# Gripping a loop-rich surface on a Campylobacter redoxin

How does a small protein hold a surface that offers so much bare backbone? This site on a Campylobacter redoxin superfamily protein centres on a glycine-rich loop, with a strand and further loops beside it. Exposed amides and carbonyls need well-aimed hydrogen bonds, while scattered nonpolar side chains need cover from water.

Target sequence: MKNLIFSLIFAFILIGCGNGSRHHMTLNDKNGFDTTYDTAKKELKIIGWDKPYMLFFFSTMCGACKSQVPIINELIKEYDGKIKIYGVMGDTTGYDGDIFTLKEKGISFMSTSAPKSVSYLSSVVGGVMGTPVTYIFDKNGKKIKQFLGLYPKSAFENELKLLLD

Starting binder, an 85-residue minibinder: SELEEYKRLRDRAYRLIREAEERGIDDVDELFRYAKENFPDVYDYIRREAKKRHMIAKNPTVEQHLNFIEGYAEYLEYLVRELEQ

Modelled complex:
Amino acid sequence: MKNLIFSLIFAFILIGCGNGSRHHMTLNDKNGFDTTYDTAKKELKIIGWDKPYMLFFFSTMCGACKSQVPIINELIKEYDGKIKIYGVMGDTTGYDGDIFTLKEKGISFMSTSAPKSVSYLSSVVGGVMGTPVTYIFDKNGKKIKQFLGLYPKSAFENELKLLLD
Amino acid sequence: SELEEYKRLRDRAYRLIREAEERGIDDVDELFRYAKENFPDVYDYIRREAKKRHMIAKNPTVEQHLNFIEGYAEYLEYLVRELEQ
């Protein structure tokens, strides 16, 4: 009895390892978004989205971040249905403060600011050492491009055109 | 000129990354000493620019620092392309 139970528990524990963690993230969208991360392949998948996407890391006291937002909003409009963009606010001031920061920067796209979510996404992209930084992922969740700092729309378009061909 | 300065910083930033990897630098203090001693121009540029930005990573590894340096090298390359148009 005891040894049989040990064997069954051991087998069930091992089944769940190695597929990466599922993370639920929310702030300005009541449903939020979910990701899984495959550490072996270095692929971050957005649950329910199988197309290219972008992560935009930003902070509250960041002029370049504020300047980047209109460009991000133009990309969302131009590539509607073809890409998604997710905001990651690195310096939470609490839920109400973070919502006000999104409004002040003109951010309506789905975002997260919870410290655990921010830390998780930062580690996935190889460590965010400074904002703003934008990452482009292909349809399989492979990171293909880093944009550290403020970039014009054309820089993003050049990369997105290659992905969407 | 501004263009020549960006080209030099870009090339030296990529060289710093390559040399750090070839030497197997895996200690952050060693990376900073190596960069300051052998690439003071890149070291000073990145320090100045990094003060303008918010860091999310905690206790960054050498690899995370090298990714950051590469981000600046890529940005310098973008500036070079803009000036050469």

All structures here are computed, and every change in binding reflects a model's assessment of the interface rather than a measurement.

The starting binder lays a loop, including residues 53 to 57, along the target's glycine-rich stretch, making backbone hydrogen bonds to target V128 and T131. Its fourth helix crosses target M129, L148 and Y151. Each round alters the best design so far, called the parent, and every change is made to the binder.

## Round 1

Q: Would I56->P with Y78->F be a predicted gain or loss for binding to the target?

A: A large predicted loss. In the binder's loop, I56 touches target G90, V118 and V128 and makes a backbone hydrogen bond with V128. Proline, which has no amide hydrogen, only grazes target residues 129 to 131, and binder A57 loses its own bond to V128. On the fourth helix, F78 keeps the tyrosine's contacts with target Y151 and P152 and adds A155. Disrupted backbone pairing in this particular loop is the likelier cause, though neither change is tested alone. The starting design remains the parent.

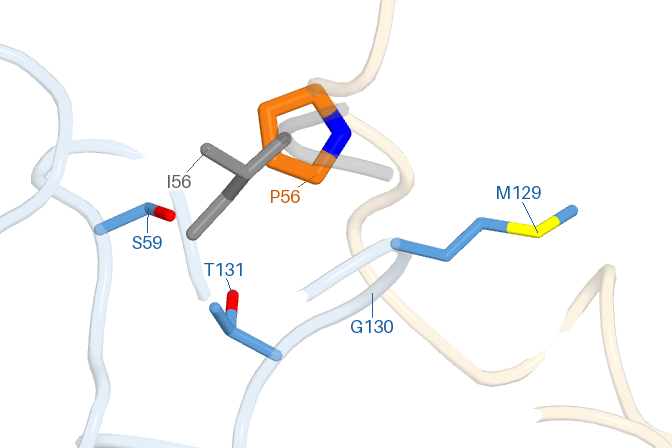
I56->P near target S59, M129, G130 and T131, with the old binder laid onto the new pose, the old side chain gray, the new one orange and target residues blue. Here and below, any dashes link polar atoms that lie close in one sampled model; the discussion ignores those that don't recur across predictions.

## Round 2

Q: Do R53->I, I56->F and A57->D reduce how well the binder is predicted to hold the target?

A: No, the predicted hold becomes firmer. I53 keeps the arginine's contacts with target G130 and T131 and adds L148, a natural partner for a nonpolar side chain. F56 gives up target V118 but spreads across M129, G130 and T131. The backbone bonds from binder positions 56 and 57 shift from target V128 to M129, and binder H54 now reaches target M61 and C62. The loop seems to find a better seat, with the credit shared. All three changes carry forward.

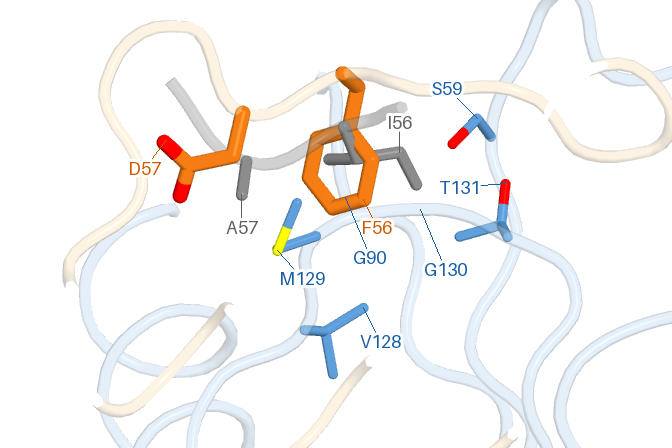
I56->F and A57->D near target G90 and V128 to T131, with the old binder laid onto the new pose.

## Round 3

Q: Does the variant with M55->F and E63->S represent an improvement in predicted binding?

A: Yes, a predicted improvement. Binder loop position 55 rests against target M129 before and after, and position 63, on the fourth helix, only brushes target G126 either way. An aromatic ring is generally a good partner for methionine, but the contacts do not explain the gain: binder Q64 even loses touch with target M129. Both changes join the parent.

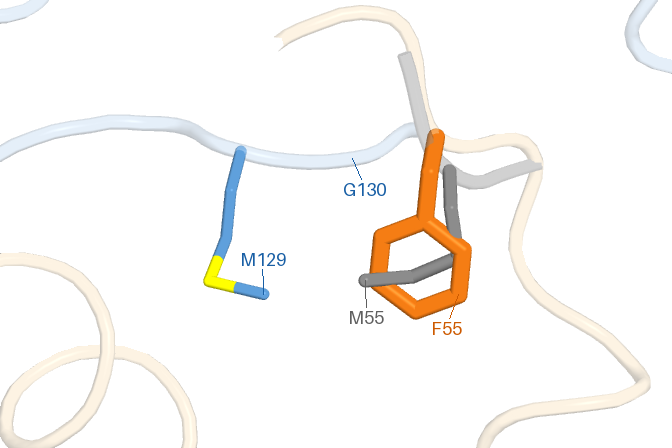
M55->F beside target M129 and G130.

## Round 4

Q: Would F56->M, H65->T and N67->E be a gain or a loss for modelled binding?

A: A modelled loss. M56 keeps the backbone bond to target M129 and the contact with G90, but lets go of V128, G130 and T131. On the fourth helix, the shorter T65 hardly reaches target M129, which histidine covers. E67 loses the asparagine's hydrogen bond to the backbone of target G127, as might be expected of a carboxylate that cannot donate one. These losses may add up, but none is isolated. The parent stays.

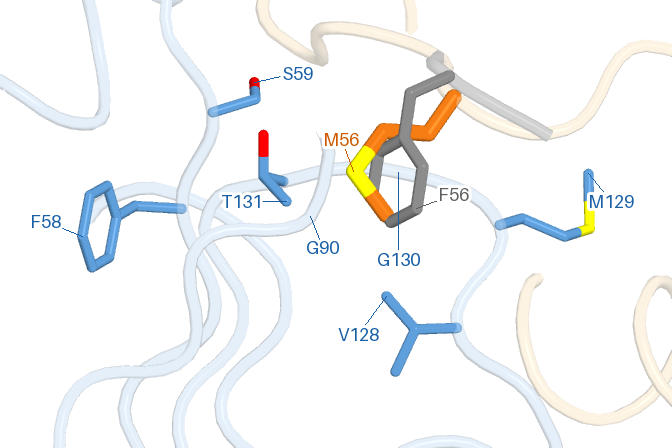
F56->M among target S59, G90 and V128 to T131.

## Round 5

Q: Do Q64->P and G71->M weaken the binder's predicted hold?

A: No, the predicted hold is about the same. Both positions lie on the fourth helix. P64 keeps the contact with target G127 and adds M129, while M71 leans on target Q146 and L148, which glycine scarcely reaches. Meanwhile binder I53 slips off target G130 and T131, and binder F56 off G90. Gains along the helix may be offset in the loop. Neither change is kept.

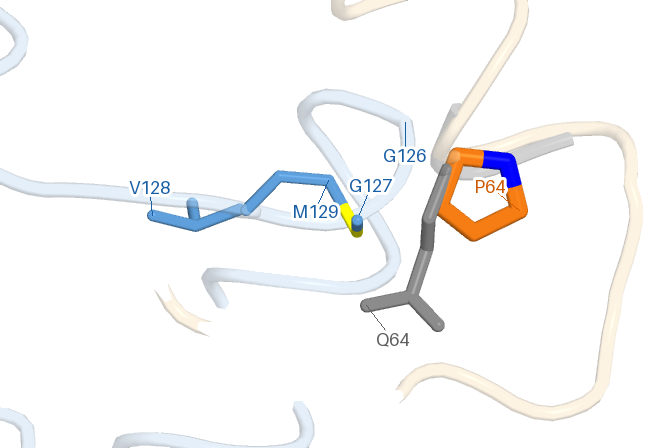
Q64->P beside target G126, G127, V128 and M129.

## Round 6

Q: Is the variant with F56->L, N67->S and Y75->W an improvement in computed binding?

A: No; computed binding is neither better nor worse. L56 retains the backbone bond to target M129 and the contacts with G90 and T131, trading V128 and G130 for D91. The shorter S67 loses the hydrogen bond to target G127. W75 lies against target Y151 just as the tyrosine does, so the larger ring finds no new partner. This parent appears to tolerate the combination, but it is not carried forward.

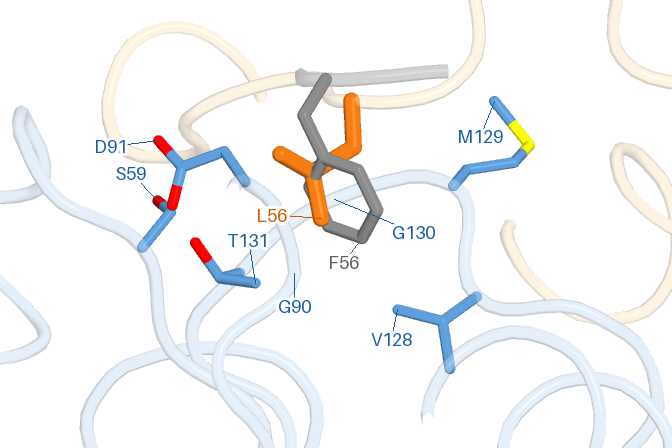
F56->L among target G90, D91 and V128 to T131.

## Round 7

Q: Would F56->L paired with F68->W be an expected gain or loss for binding?

A: A large loss is expected. L56 makes the same contacts as in round 6. W68, on the fourth helix, still touches target M129 and L148, but other binder residues are dislodged: I53 leaves target L148, H65 leaves M129 and N67 leaves G126. Since L56 also appears in a neutral variant, suspicion falls on the tryptophan, which may be too bulky for the space phenylalanine fills. The parent is unchanged.

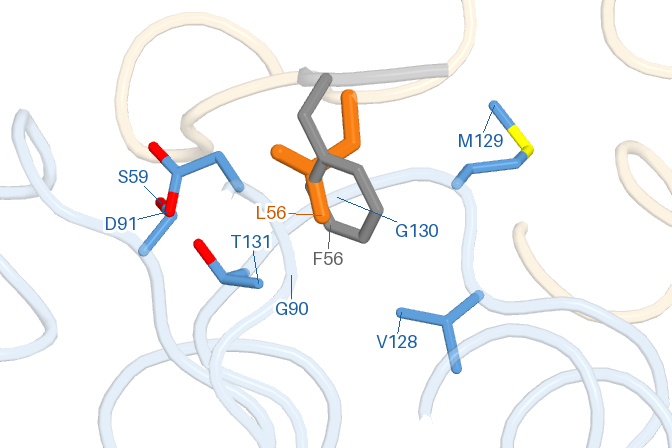
F56->L with target S59, G90, D91 and V128 to T131.

## Round 8

Q: Do I53->M, F56->I and E74->Q loosen the modelled hold on the target?

A: No, the modelled hold is essentially unaffected. M53 keeps all of the isoleucine's partners and extends to target P132. I56 drops target V128 and G130 but preserves the backbone bond to M129. On the fourth helix, Q74 hydrogen bonds to target Q146 as the glutamate does, suggesting that this contact does not need a charge. None of these conservative changes is adopted.

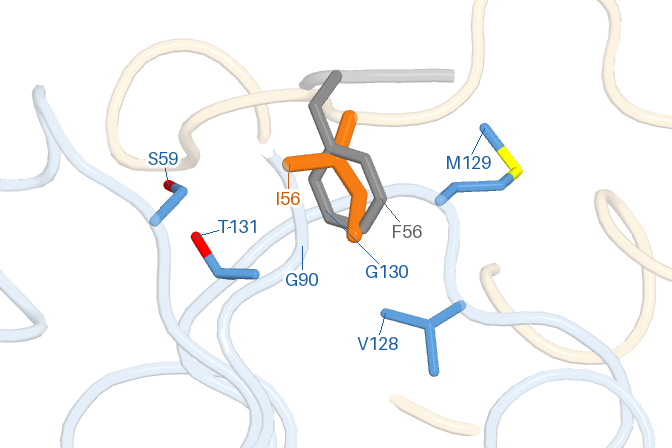
F56->I near target G90, M129 and T131.

## Round 9

Q: Does the variant with Y14->E and F56->P improve predicted binding?

A: Yes, the prediction improves. Position 14, on the binder's first helix, has no lasting target contact with either residue. P56 gives up the phenylalanine's contacts and its backbone bond to target M129, settling against target S59 instead. Binder F55 gains target G130, and binder Q64 and E74 now hydrogen bond to the backbones of target V128 and Q146, respectively.

The same proline is part of the large predicted loss in round 1, but its neighbours are now I53, F55 and D57. It may stiffen a shape that suits this loop and not the original one, although an indirect effect of E14 cannot be excluded. Both changes carry forward.

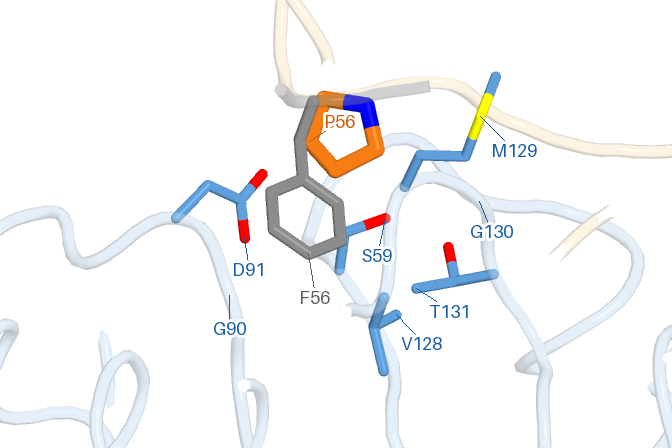
F56->P among target S59, G90, D91 and V128 to T131.

## Round 10

Q: Would F55->V with F68->P be a gain or a loss for predicted binding?

A: A large predicted loss, with no reliable placement of the binder. In the parent, F55 covers target M129 and G130, and F68 spans M129 and L148. Valine offers much less surface, and proline both removes a ring and tends to break a helix. Stripping both rings from around target M129 is a plausible cause, but the new contacts cannot be read. The parent stays.

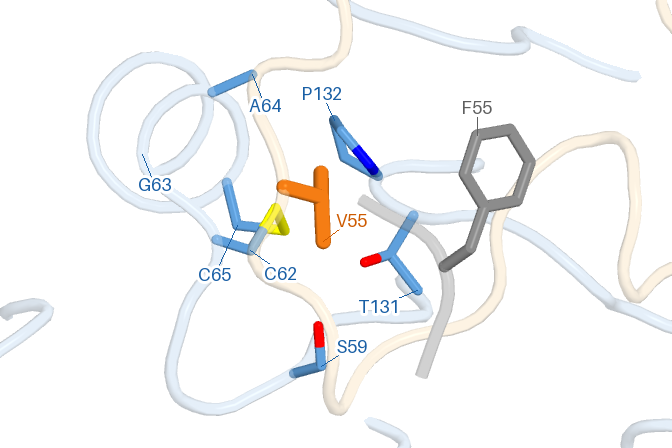
F55->V, with the variant laid onto the earlier design's pose, near target S59, C62 to C65, T131 and P132.

## Round 11

Q: Do H54->Y, N67->A and G71->T reduce the binder's expected hold?

A: Yes, the expected hold falls sharply, and no dependable pose emerges. The parent's H54 hydrogen bonds to target S59 and the M61 backbone, rests against M61 and C62, and pairs its own backbone with T131. Its N67 now bonds to target Y135 and the backbones of V125 and G127. Tyrosine probably cannot copy the histidine's geometry, and alanine has no polar side chain. Threonine also adds a branched group where G71 just skims target Q146 and L148. Any of these could contribute, and all are discarded.

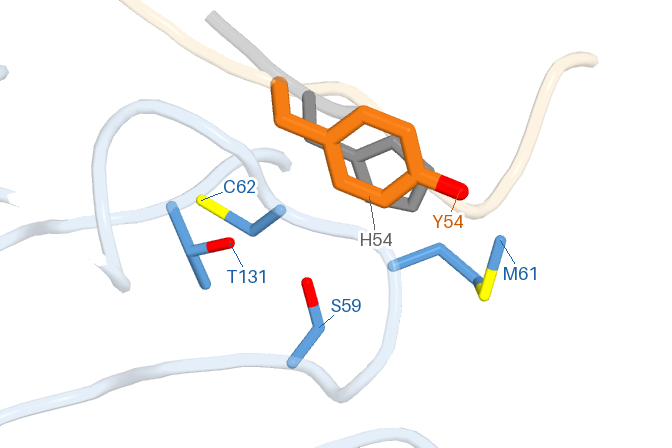
H54->Y beside target S59, M61, C62 and T131.

## Round 12

Q: Does the variant with H54->D, S63->H and N67->T represent an improvement in modelled binding?

A: No, a large modelled regression. D54 keeps the links to target S59, C62 and T131 but loses M61. H63 gains a hydrogen bond to the backbone of target G126, while T67 forfeits all the asparagine's bonds. Binder I53 also leaves target L148, and binder Q64 loses its bond to V128. Shortening position 67 is tolerated in round 6, but the asparagine has more partners in this parent and may matter more. The parent is retained.

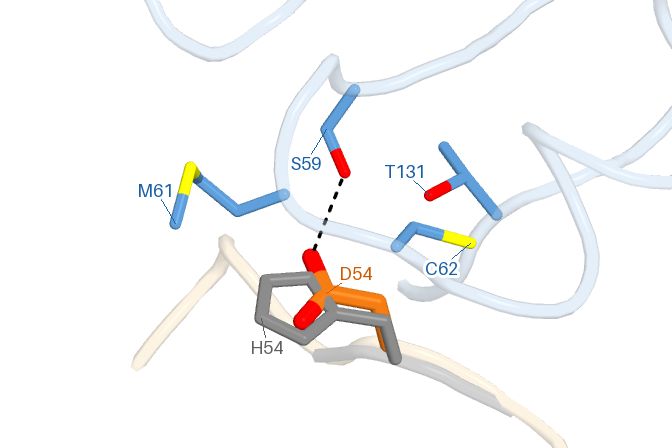
H54->D next to target S59, M61, C62 and T131.

## Round 13

Q: Would K52->G with Y72->L be a computed gain or loss for binding?

A: A computed loss. Position 52, on the binder's third helix, has only glancing contact with target A64 before and after, and L72, on the fourth, meets target L148 as the tyrosine does. The contacts do not account for the result. Glycine might loosen the helix leading into the binding loop, or leucine might offer less cover. Neither is kept.

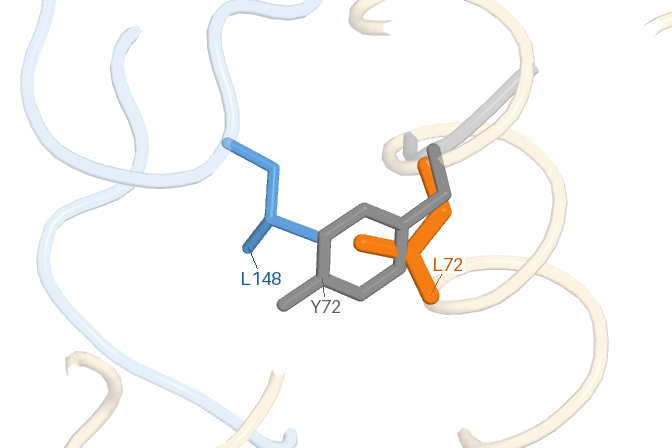
Y72->L against target L148.

## Round 14

Q: Do H54->N, E74->D and Y78->D reduce how well the binder is predicted to hold on?

A: Yes, the predicted hold is greatly reduced, and the binder's position becomes uncertain. Asparagine can hydrogen bond but lacks the ring that H54 sets against target M61 and C62. D74 has less reach than the glutamate that bonds to the target Q146 backbone. D78 puts a charge where tyrosine covers target Y151, P152 and A155, a largely nonpolar patch. Each is a plausible cost, and the parent stands.

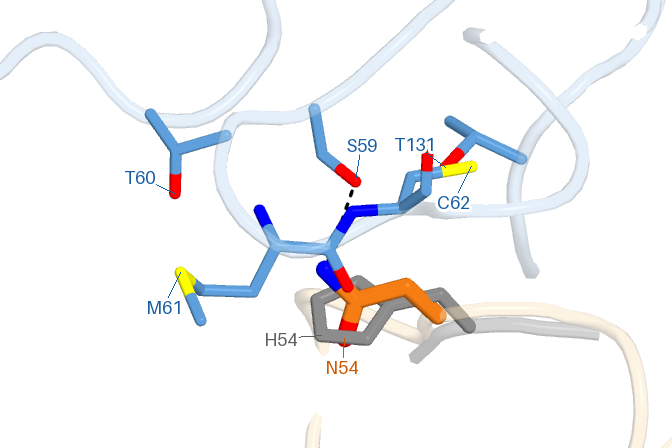
H54->N with target S59, T60, M61, C62 and T131.

## Round 15

Q: Is the variant with I53->R and F55->M an improvement in predicted binding?

A: No, a large predicted regression, without a trustworthy pose. Both changes restore starting residues, removing the isoleucine that touches target G130, T131 and L148 and the ring over M129 and G130. The starting design does find a pose with arginine and methionine here, so the remodelled loop may have come to depend on their replacements. The parent is kept.

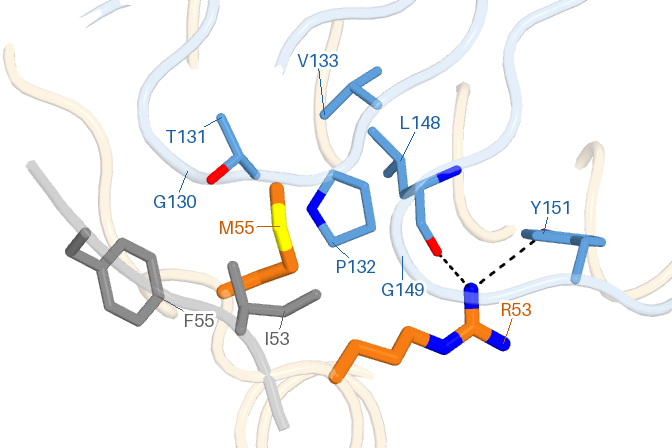
I53->R and F55->M near target G130, T131, P132, L148 and Y151.

## The best design

The best design is the one from round 9. It differs from the start by Y14->E, R53->I, M55->F, I56->P, A57->D and E63->S, and it is predicted to bind far better, through a confidently modelled interface.

Final binder: SELEEYKRLRDRAERLIREAEERGIDDVDELFRYAKENFPDVYDYIRREAKKIHFPDKNPTVSQHLNFIEGYAEYLEYLVRELEQ

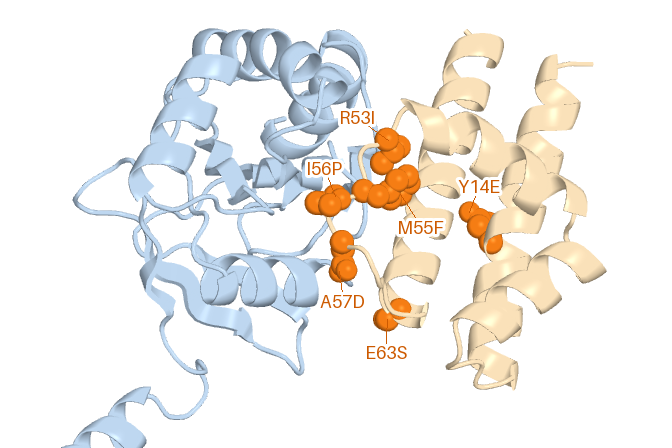
The whole final complex, with the target pale blue, the binder pale orange and the side chains that differ from the start as orange spheres.

## What this target wants

Because the changes come in groups, each preference is an inference. In the binder's loop, the predictions favor a nonpolar residue at 53 that reaches target L148, histidine at 54 for target S59, M61 and C62, and phenylalanine at 55 over target M129. Position 56 depends on context: proline is favored only in the remodelled loop.

Along the fourth helix, they favor binder H65 and F68 around target M129, polar Q64, N67 and E74 to meet exposed target backbone, and aromatic rings at 72, 75 and 78 over target L148, Y151 and P152.

They disfavor variants that replace H54, put tryptophan or proline at 68, place a charge at 78, or strip the final design of its hydrogen bonds at 67. The modelled binder does best when it surrounds target M129 and L148 with well-fitted nonpolar groups and gives the nearby backbone hydrogen-bond partners.